User: How can a nanobody cover a site where hydrophobic side chains lie among both acidic and basic ones? The target is a BrnT family toxin.

Target: MKIEFDEEKRQRTLADRGLDFADATLVFDGPKFTVLDDREDYGEERFLTLGYLGDRLVAIIWTPRGAARRVISMRKCIDRERRKFRRFVGRSG

Starting nanobody: QVQLVESGGGLVQPGGSLRLSCAASGFDFSSSYITWVRQAPGKGPEWIAVIFAHGLIDRTDSTKGRFTISRDNAKNTLYLQMTSLKPEDTALYYCAKFTASDDDGEYRGPGTQVTVSS

Backbone model:
């Protein structure tokens, strides 16, 4: 799977949160849960994927770009997102 | 009023195929994303697949690519094509409306039973 991102935002997120956009494929190719991100009107369709990066449950905001996924944001899940993930993602994947 | 109604389940032998349908009404189907979820006996629900605009698909790794989601906006219908079915695919399959902001609950259909047994 191809990933795109803004390199400056990648470096900032890595420095501030210890999360690297370049690792998004590890999340997308593992156990995950994806929904439409309807929390704001972004002027484009955006999606929220919840999944693991290592032992951390993370949330990735992304948008399609042809066959690629453009990663916009990556952060630790909040409690509501953790509950949704546990509810809908199978245990031993 | 939002309604989702699944059909196409049944008893199949291992290795068989089924196509499930989810008929949607009471909302703008073409602007919404509807997903397939399954729930095996004694287990919690499992997210299966969603189809995005332009045909892009996201799906669970657990089915190993044997299931294909599709949609027909003219018929307000979501489909799940299942192939190479295994006993572990036995479950109630339903479609559901999920979004990031939905705190009031998720709309779902009553489901259609798929039983894979020799």
């Amino acid at each position: 799977m191809k990933i795109e991102f803004d390199e400056e935002k990648r470096q900032r997120t890595l420095a501030d949160r210890g999360l690297d956009f370049a690792d998004a494929t590890l999340v997308f190719d593992g156990p995950k849960f994806t929904v439409l991100d309807d929390r704001e009107d972004y002027g484009e369709e955006r999606f929220l994927t919840l999944g693991y990066l290592g032992d951390r449950l993370v949330a990735i905001i992304w948008t399609p770009r042809g066959a690629a996924r453009r990663v916009i944001s990556m952060r630790k899940c909040i409690d509501r997102e953790r509950r949704k993930f546990r509810r809908f993602v199978g245990r031993s994947g | 009023q939002v309604q989702l109604v699944e059909s196409g389940g049944g008893l199949v032998q291992p290795g068989g195929s089924l196509r499930l349908s989810c008929a949607a009404s009471g909302f703008d189907f073409s602007s919404s994303y509807i997903t397939w979820v399954r729930q095996a006996p004694g287990k919690g629900p499992e997210w299966i697949a969603v189809i995005f605009a332009h045909g892009l698909i996201d799906r669970t790794d657990s089915t190993k690519g044997r299931f294909t989601i599709s949609r027909d906006n003219a018929k307000n219908t979501l489909y799940l094509q299942m192939t190479s079915l295994k006993p572990e695919d036995t479950a109630l399959y339903y479609c559901a409306k999920f979004t990031a902001s939905d705190d009031d609950g998720e709309y779902r259909g009553p489901g259609t039973q798929v039983t894979v047994s020799s």

Model: It has to bury nonpolar surface while compensating any polar groups it strips of water. All structures and binding effects here are computed from a model of the interface, not measured. Numbering runs sequentially along each chain, without an antibody scheme. Each mutant is compared with the parent sequence, the best so far.

User: Binder Tyr33, in CDR1, touches target Leu36 and Phe47 and hydrogen-bonds to Glu45. How does Tyr33Ser alter recognition?

Model: Predicted recognition improves, and the change is kept. Serine only grazes target Leu36, so its contacts don't explain the gain; less bulk may let neighbouring residues settle.

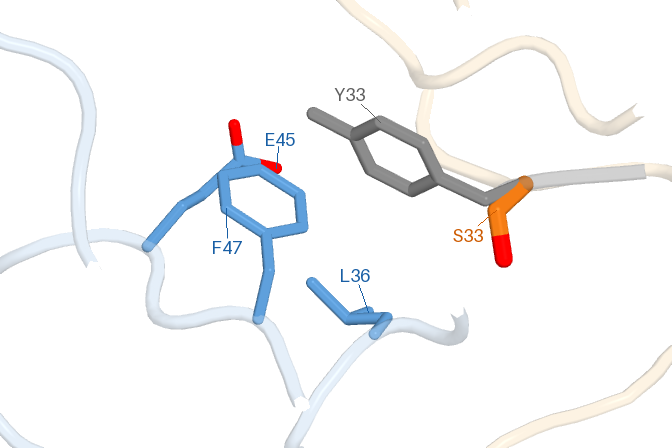
Tyr33Ser, with the old side chain gray, the new one orange, and target Leu36, Glu45 and Phe47 blue. Only one of the repeated predictions is pictured each time, with dashes for its possible hydrogen bonds; a bond that most other predictions lack is treated as absent in the text.

User: Binder Asp58, in CDR2, forms salt bridges with target Lys32 and Arg69 and hydrogen-bonds to Thr34. Does Asp58Glu tighten or loosen the modelled complex?

Model: It loosens the modelled complex. Glutamate keeps its bonds to target Thr34 and Arg69 but loses the Lys32 bridge, probably because the extra methylene displaces the charge.

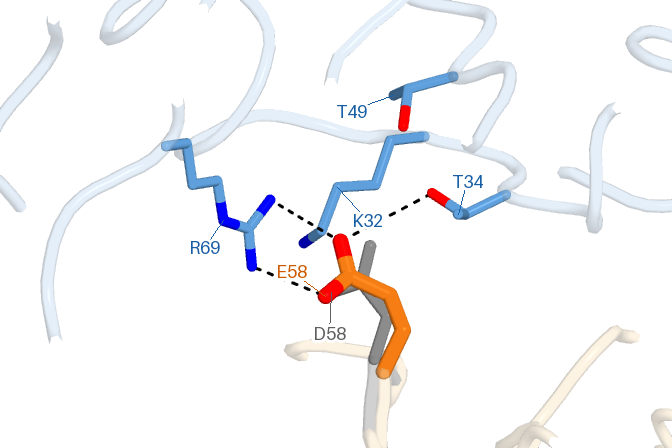
Asp58Glu beside target Lys32, Thr34 and Arg69.

User: Binder Phe52, in CDR2, rests against target Thr34, Val35, Leu36 and Phe47. How is binding affected by Phe52Trp?

Model: Negatively, in the prediction. Tryptophan contacts target Phe47 and Trp62 but leaves the other three, suggesting that the larger ring fits their strand poorly.

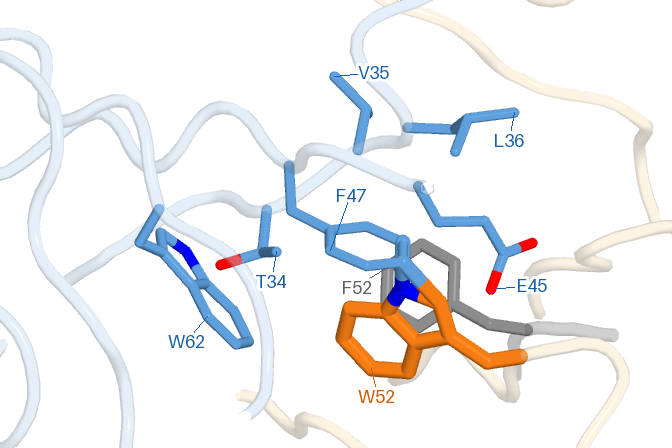
Phe52Trp among target Thr34, Val35, Leu36, Phe47 and Trp62.

User: Does Asp58Tyr, replacing the partner of target Lys32 and Arg69, improve binding?

Model: No, predicted binding is far worse. No reliable pose emerges, though lost charge and added bulk are plausible causes.

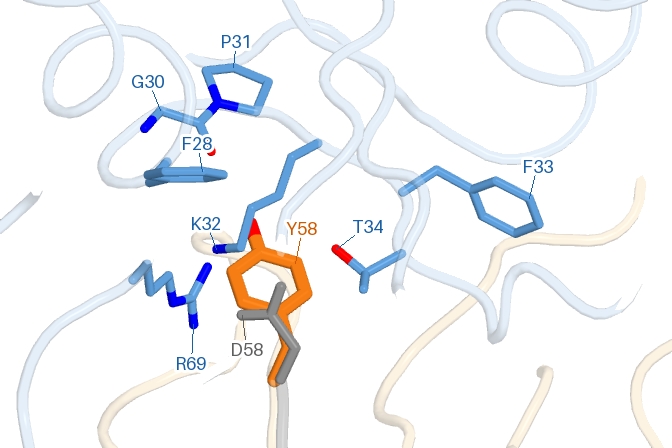
Asp58Tyr superimposed on the parent sequence's pose, near target Lys32, Phe33, Thr34 and Arg69.

User: Asp58Gly removes that same salt-bridging side chain altogether. Does this mutant bind more tightly or more loosely?

Model: Far more loosely, by prediction, and its placement is uncertain. Glycine adds no bulk, which points to the missing carboxylate as the shared problem.

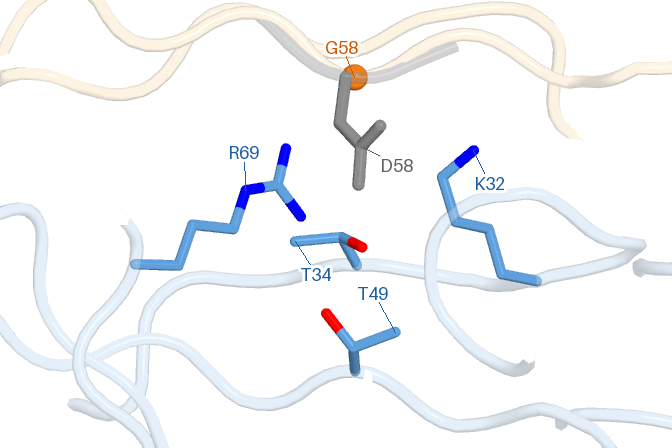
Asp58Gly overlaid on the parent sequence's pose, near target Lys32, Thr34 and Arg69.

User: Binder Ser33 grazes target Leu36, and binder Arg59, in CDR2, makes a backbone hydrogen bond to target Lys32. What does Ser33Trp/Arg59Gly do to recognition?

Model: Computed recognition worsens. Tryptophan lies against target Leu36, and glycine keeps the backbone bond. Renewed bulk or a floppier backbone could be responsible; the two changes aren't separated.

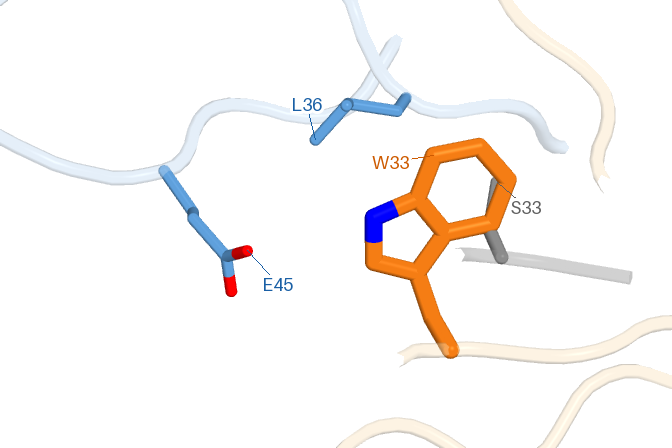
Ser33Trp beside target Leu36 and Glu45.

User: Binder Ala53, in CDR2, just reaches target Glu45. Is the complex tighter or looser with Ala53Tyr?

Model: Looser, in the model. Tyrosine presses against target Glu45 and hydrogen-bonds to it, which may not repay the cost of displacing water from that charge.

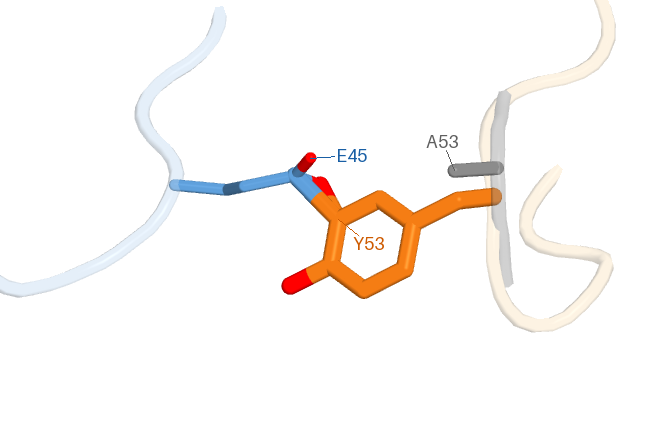
Ala53Tyr next to target Glu45.

User: Binder Asp28 and Ile34, in CDR1, make no lasting target contact. Does Asp28Thr/Ile34Met improve binding?

Model: Yes, predicted binding improves, and both changes carry forward. Neither new residue steadily touches the target, although binder Ser101 gains a backbone hydrogen bond to target Arg80. The effect seems indirect and can't be credited to either change alone.

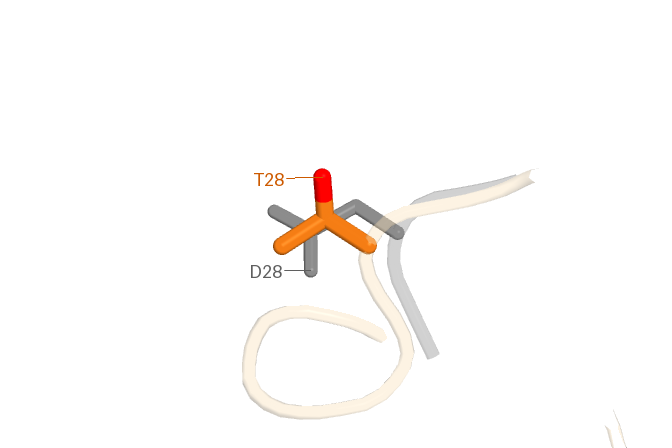
Asp28Thr, with no target residue near enough to draw.

User: Binder Asp104, in CDR3, forms a salt bridge with target Arg87. Does Asp104Ile bind more tightly or more loosely than the parent sequence?

Model: Neither; it is predicted to bind about as well and isn't kept. Isoleucine meets target Phe88, perhaps offsetting the loss of that bridge and another between binder Asp103 and target Arg80.

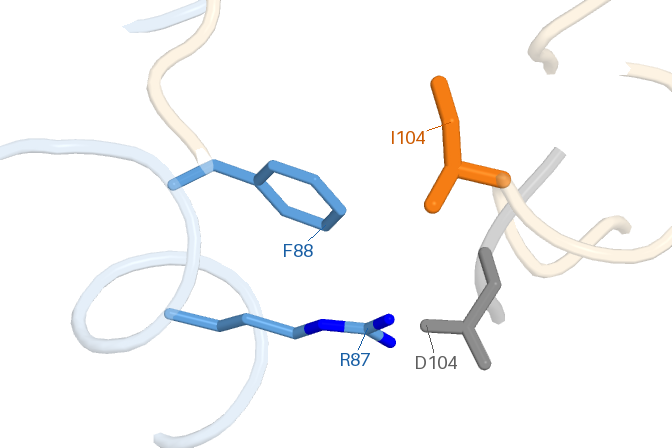
Asp104Ile beside target Arg87 and Phe88.

User: Binder His54, in CDR2, hydrogen-bonds to target Glu45. How does His54Ser alter recognition?

Model: Modelled recognition improves, making this the parent sequence. Serine only brushes target Glu45, while binder Pro45 gains a backbone bond to target Gly90 and binder Glu106 reaches target Phe88. Some other contacts lapse, but the smaller residue may allow better overall seating.

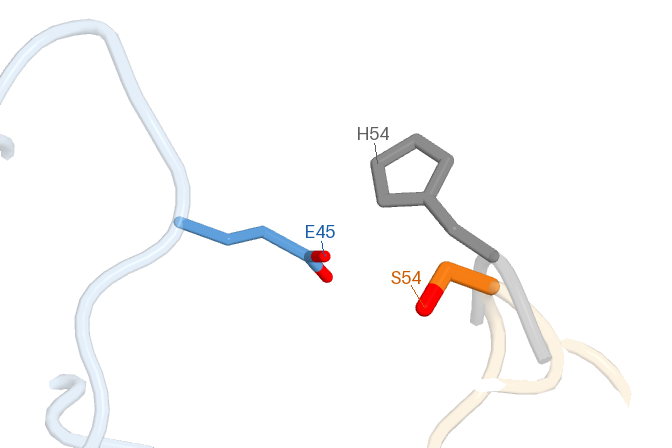
His54Ser next to target Glu45.

User: Binder Ala100, in CDR3, pairs backbones with target Leu36 and touches Asp37 and Arg39. Does Ala100Ser tighten or loosen the complex?

Model: It loosens the computed complex. Serine adds hydrogen bonds to target Leu36, Asp37 and Asp38, but binder Glu106 loses target Arg87 and Phe88. Accommodating the hydroxyl may shift the loop.

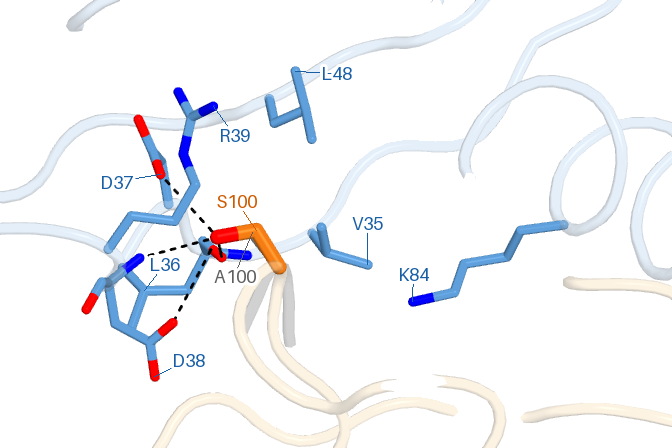
Ala100Ser among target Leu36, Asp37, Asp38 and Arg39.

User: Binder Glu106, in CDR3, pairs with the charge of target Arg87 and leans on Phe88. How is binding affected by Glu106Met?

Model: Negatively, the model predicts. Methionine finds no stable contact, so the charge probably helps hold this position against the target's helix.

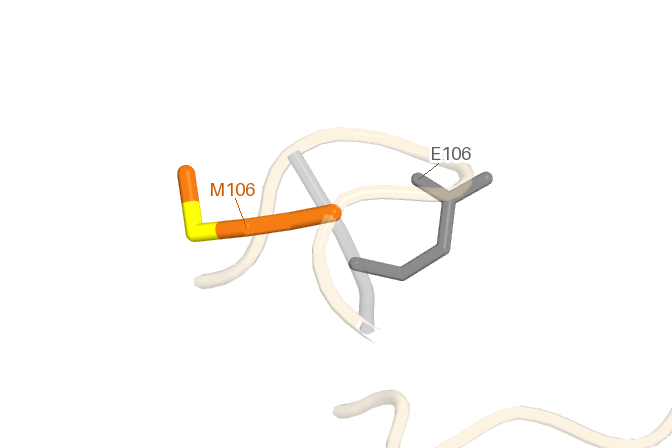
Glu106Met, with the old binder overlaid on the new pose and no target residue close enough to draw.

User: Binder Asp58 still bridges target Lys32 and Arg69. Does Asp58Gln improve binding?

Model: No, expected binding is much worse. Glutamine touches target Thr34 and Trp62 and hydrogen-bonds to Arg69, but forms neither salt bridge. Together, the mutants here suggest that charge matters most and length also counts.

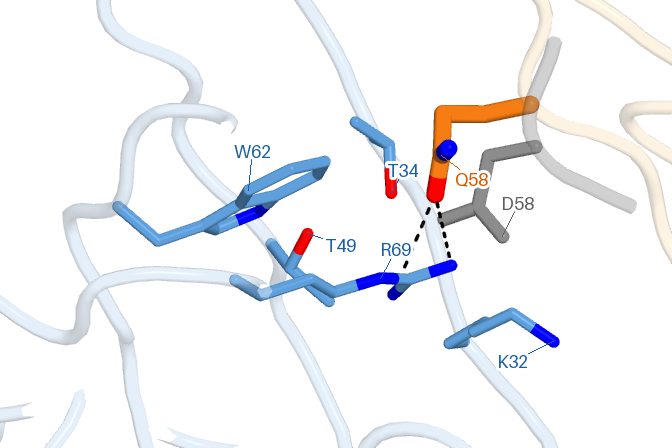
Asp58Gln among target Lys32, Thr34, Trp62 and Arg69.

User: Binder Phe98, in CDR3, nestles among target Phe33, Val35, Lys84 and Phe88. Does Phe98Asp bind more tightly or more loosely?

Model: More loosely, as computed. Aspartate forms a salt bridge with target Lys84, apparently too little to replace the ring's hydrophobic packing.

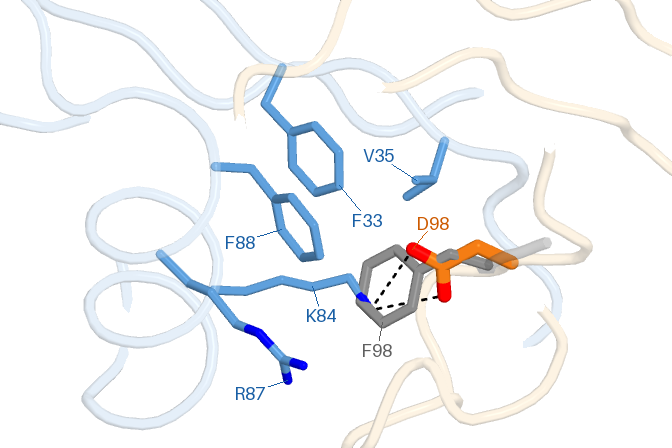
Phe98Asp among target Phe33, Val35, Lys84 and Phe88.

User: Binder Thr99, in CDR3, hydrogen-bonds to target Asp38. How does Thr99Tyr alter recognition?

Model: Predicted recognition worsens. Tyrosine lies against target Leu36 and Asp38 without that bond, probably because its hydroxyl sits too far out.

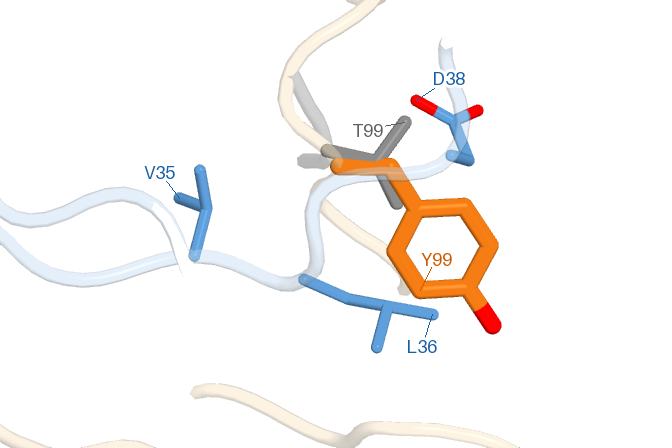
Thr99Tyr beside target Val35, Leu36 and Asp38.

User: Binder Ser101, in CDR3, hydrogen-bonds to target Asp38 through both backbone and side chain. Does Ser101Tyr tighten or loosen the complex?

Model: The modelled complex loosens. Tyrosine reaches target Arg39 and Leu48 and hydrogen-bonds to Arg75 and Glu81. However, both it and binder Thr99 lose their bonds to target Asp38, which seem more valuable.

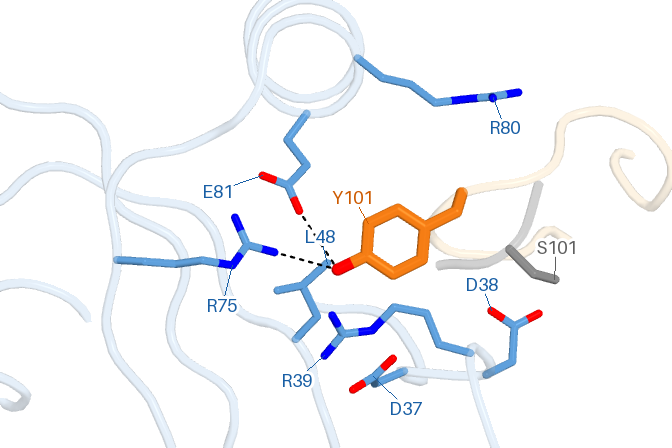
Ser101Tyr among target Asp38, Arg39, Leu48, Arg75 and Glu81.

User: Does Ser101Asp, replacing that same partner of target Asp38, improve binding?

Model: No, it makes predicted binding worse. The hydrogen bonds again disappear, and a negative charge now sits near target Asp38, probably repelling it.

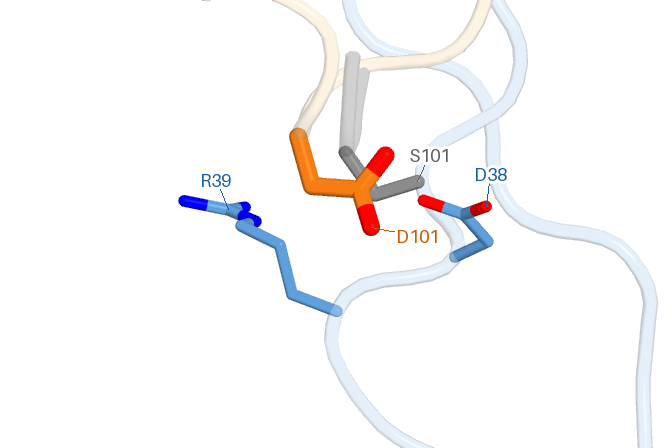
Ser101Asp beside target Asp38 and Arg39.

User: Which sequence ranks best overall?

Model: The Asp28Thr/Tyr33Ser/Ile34Met/His54Ser mutant, which is predicted to bind far better than the start and has a confidently modelled interface.

Its sequence: QVQLVESGGGLVQPGGSLRLSCAASGFTFSSSSMTWVRQAPGKGPEWIAVIFASGLIDRTDSTKGRFTISRDNAKNTLYLQMTSLKPEDTALYYCAKFTASDDDGEYRGPGTQVTVSS

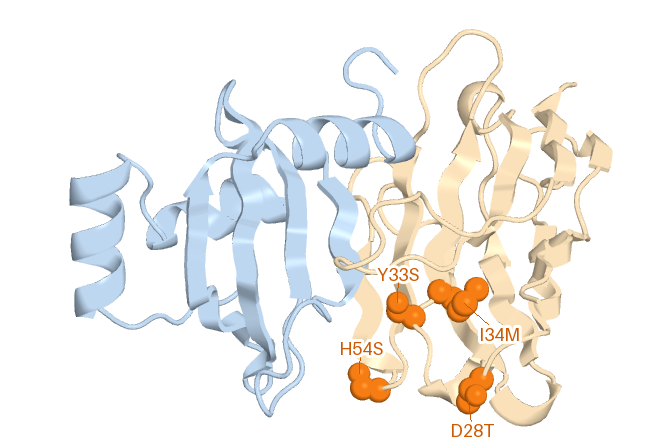
The whole final complex, with the target pale blue, the binder pale orange, and side chains that differ from the start as orange spheres.

User: What does this target want from a binder?

Model: The predictions most strongly favor a short acid at binder position 58, bridging target Lys32 and Arg69. They favor phenylalanine at binder positions 52 and 98 for hydrophobic packing, small hydroxyl side chains at 99 and 101 for target Asp38, alanine at binder position 100, and binder Glu106 opposite target Arg87. The binder's framework residues Val37, Pro45 and Trp47 also cover target Phe88, though no mutant tests them.

Near target Glu45, the predictions prefer small residues at binder positions 33, 53 and 54. They disfavor neutralising binder Asp58, enlarging binder Phe52, or placing an acid beside target Asp38. An extra hydrogen bond alone is a poor guide, especially when it costs existing contacts.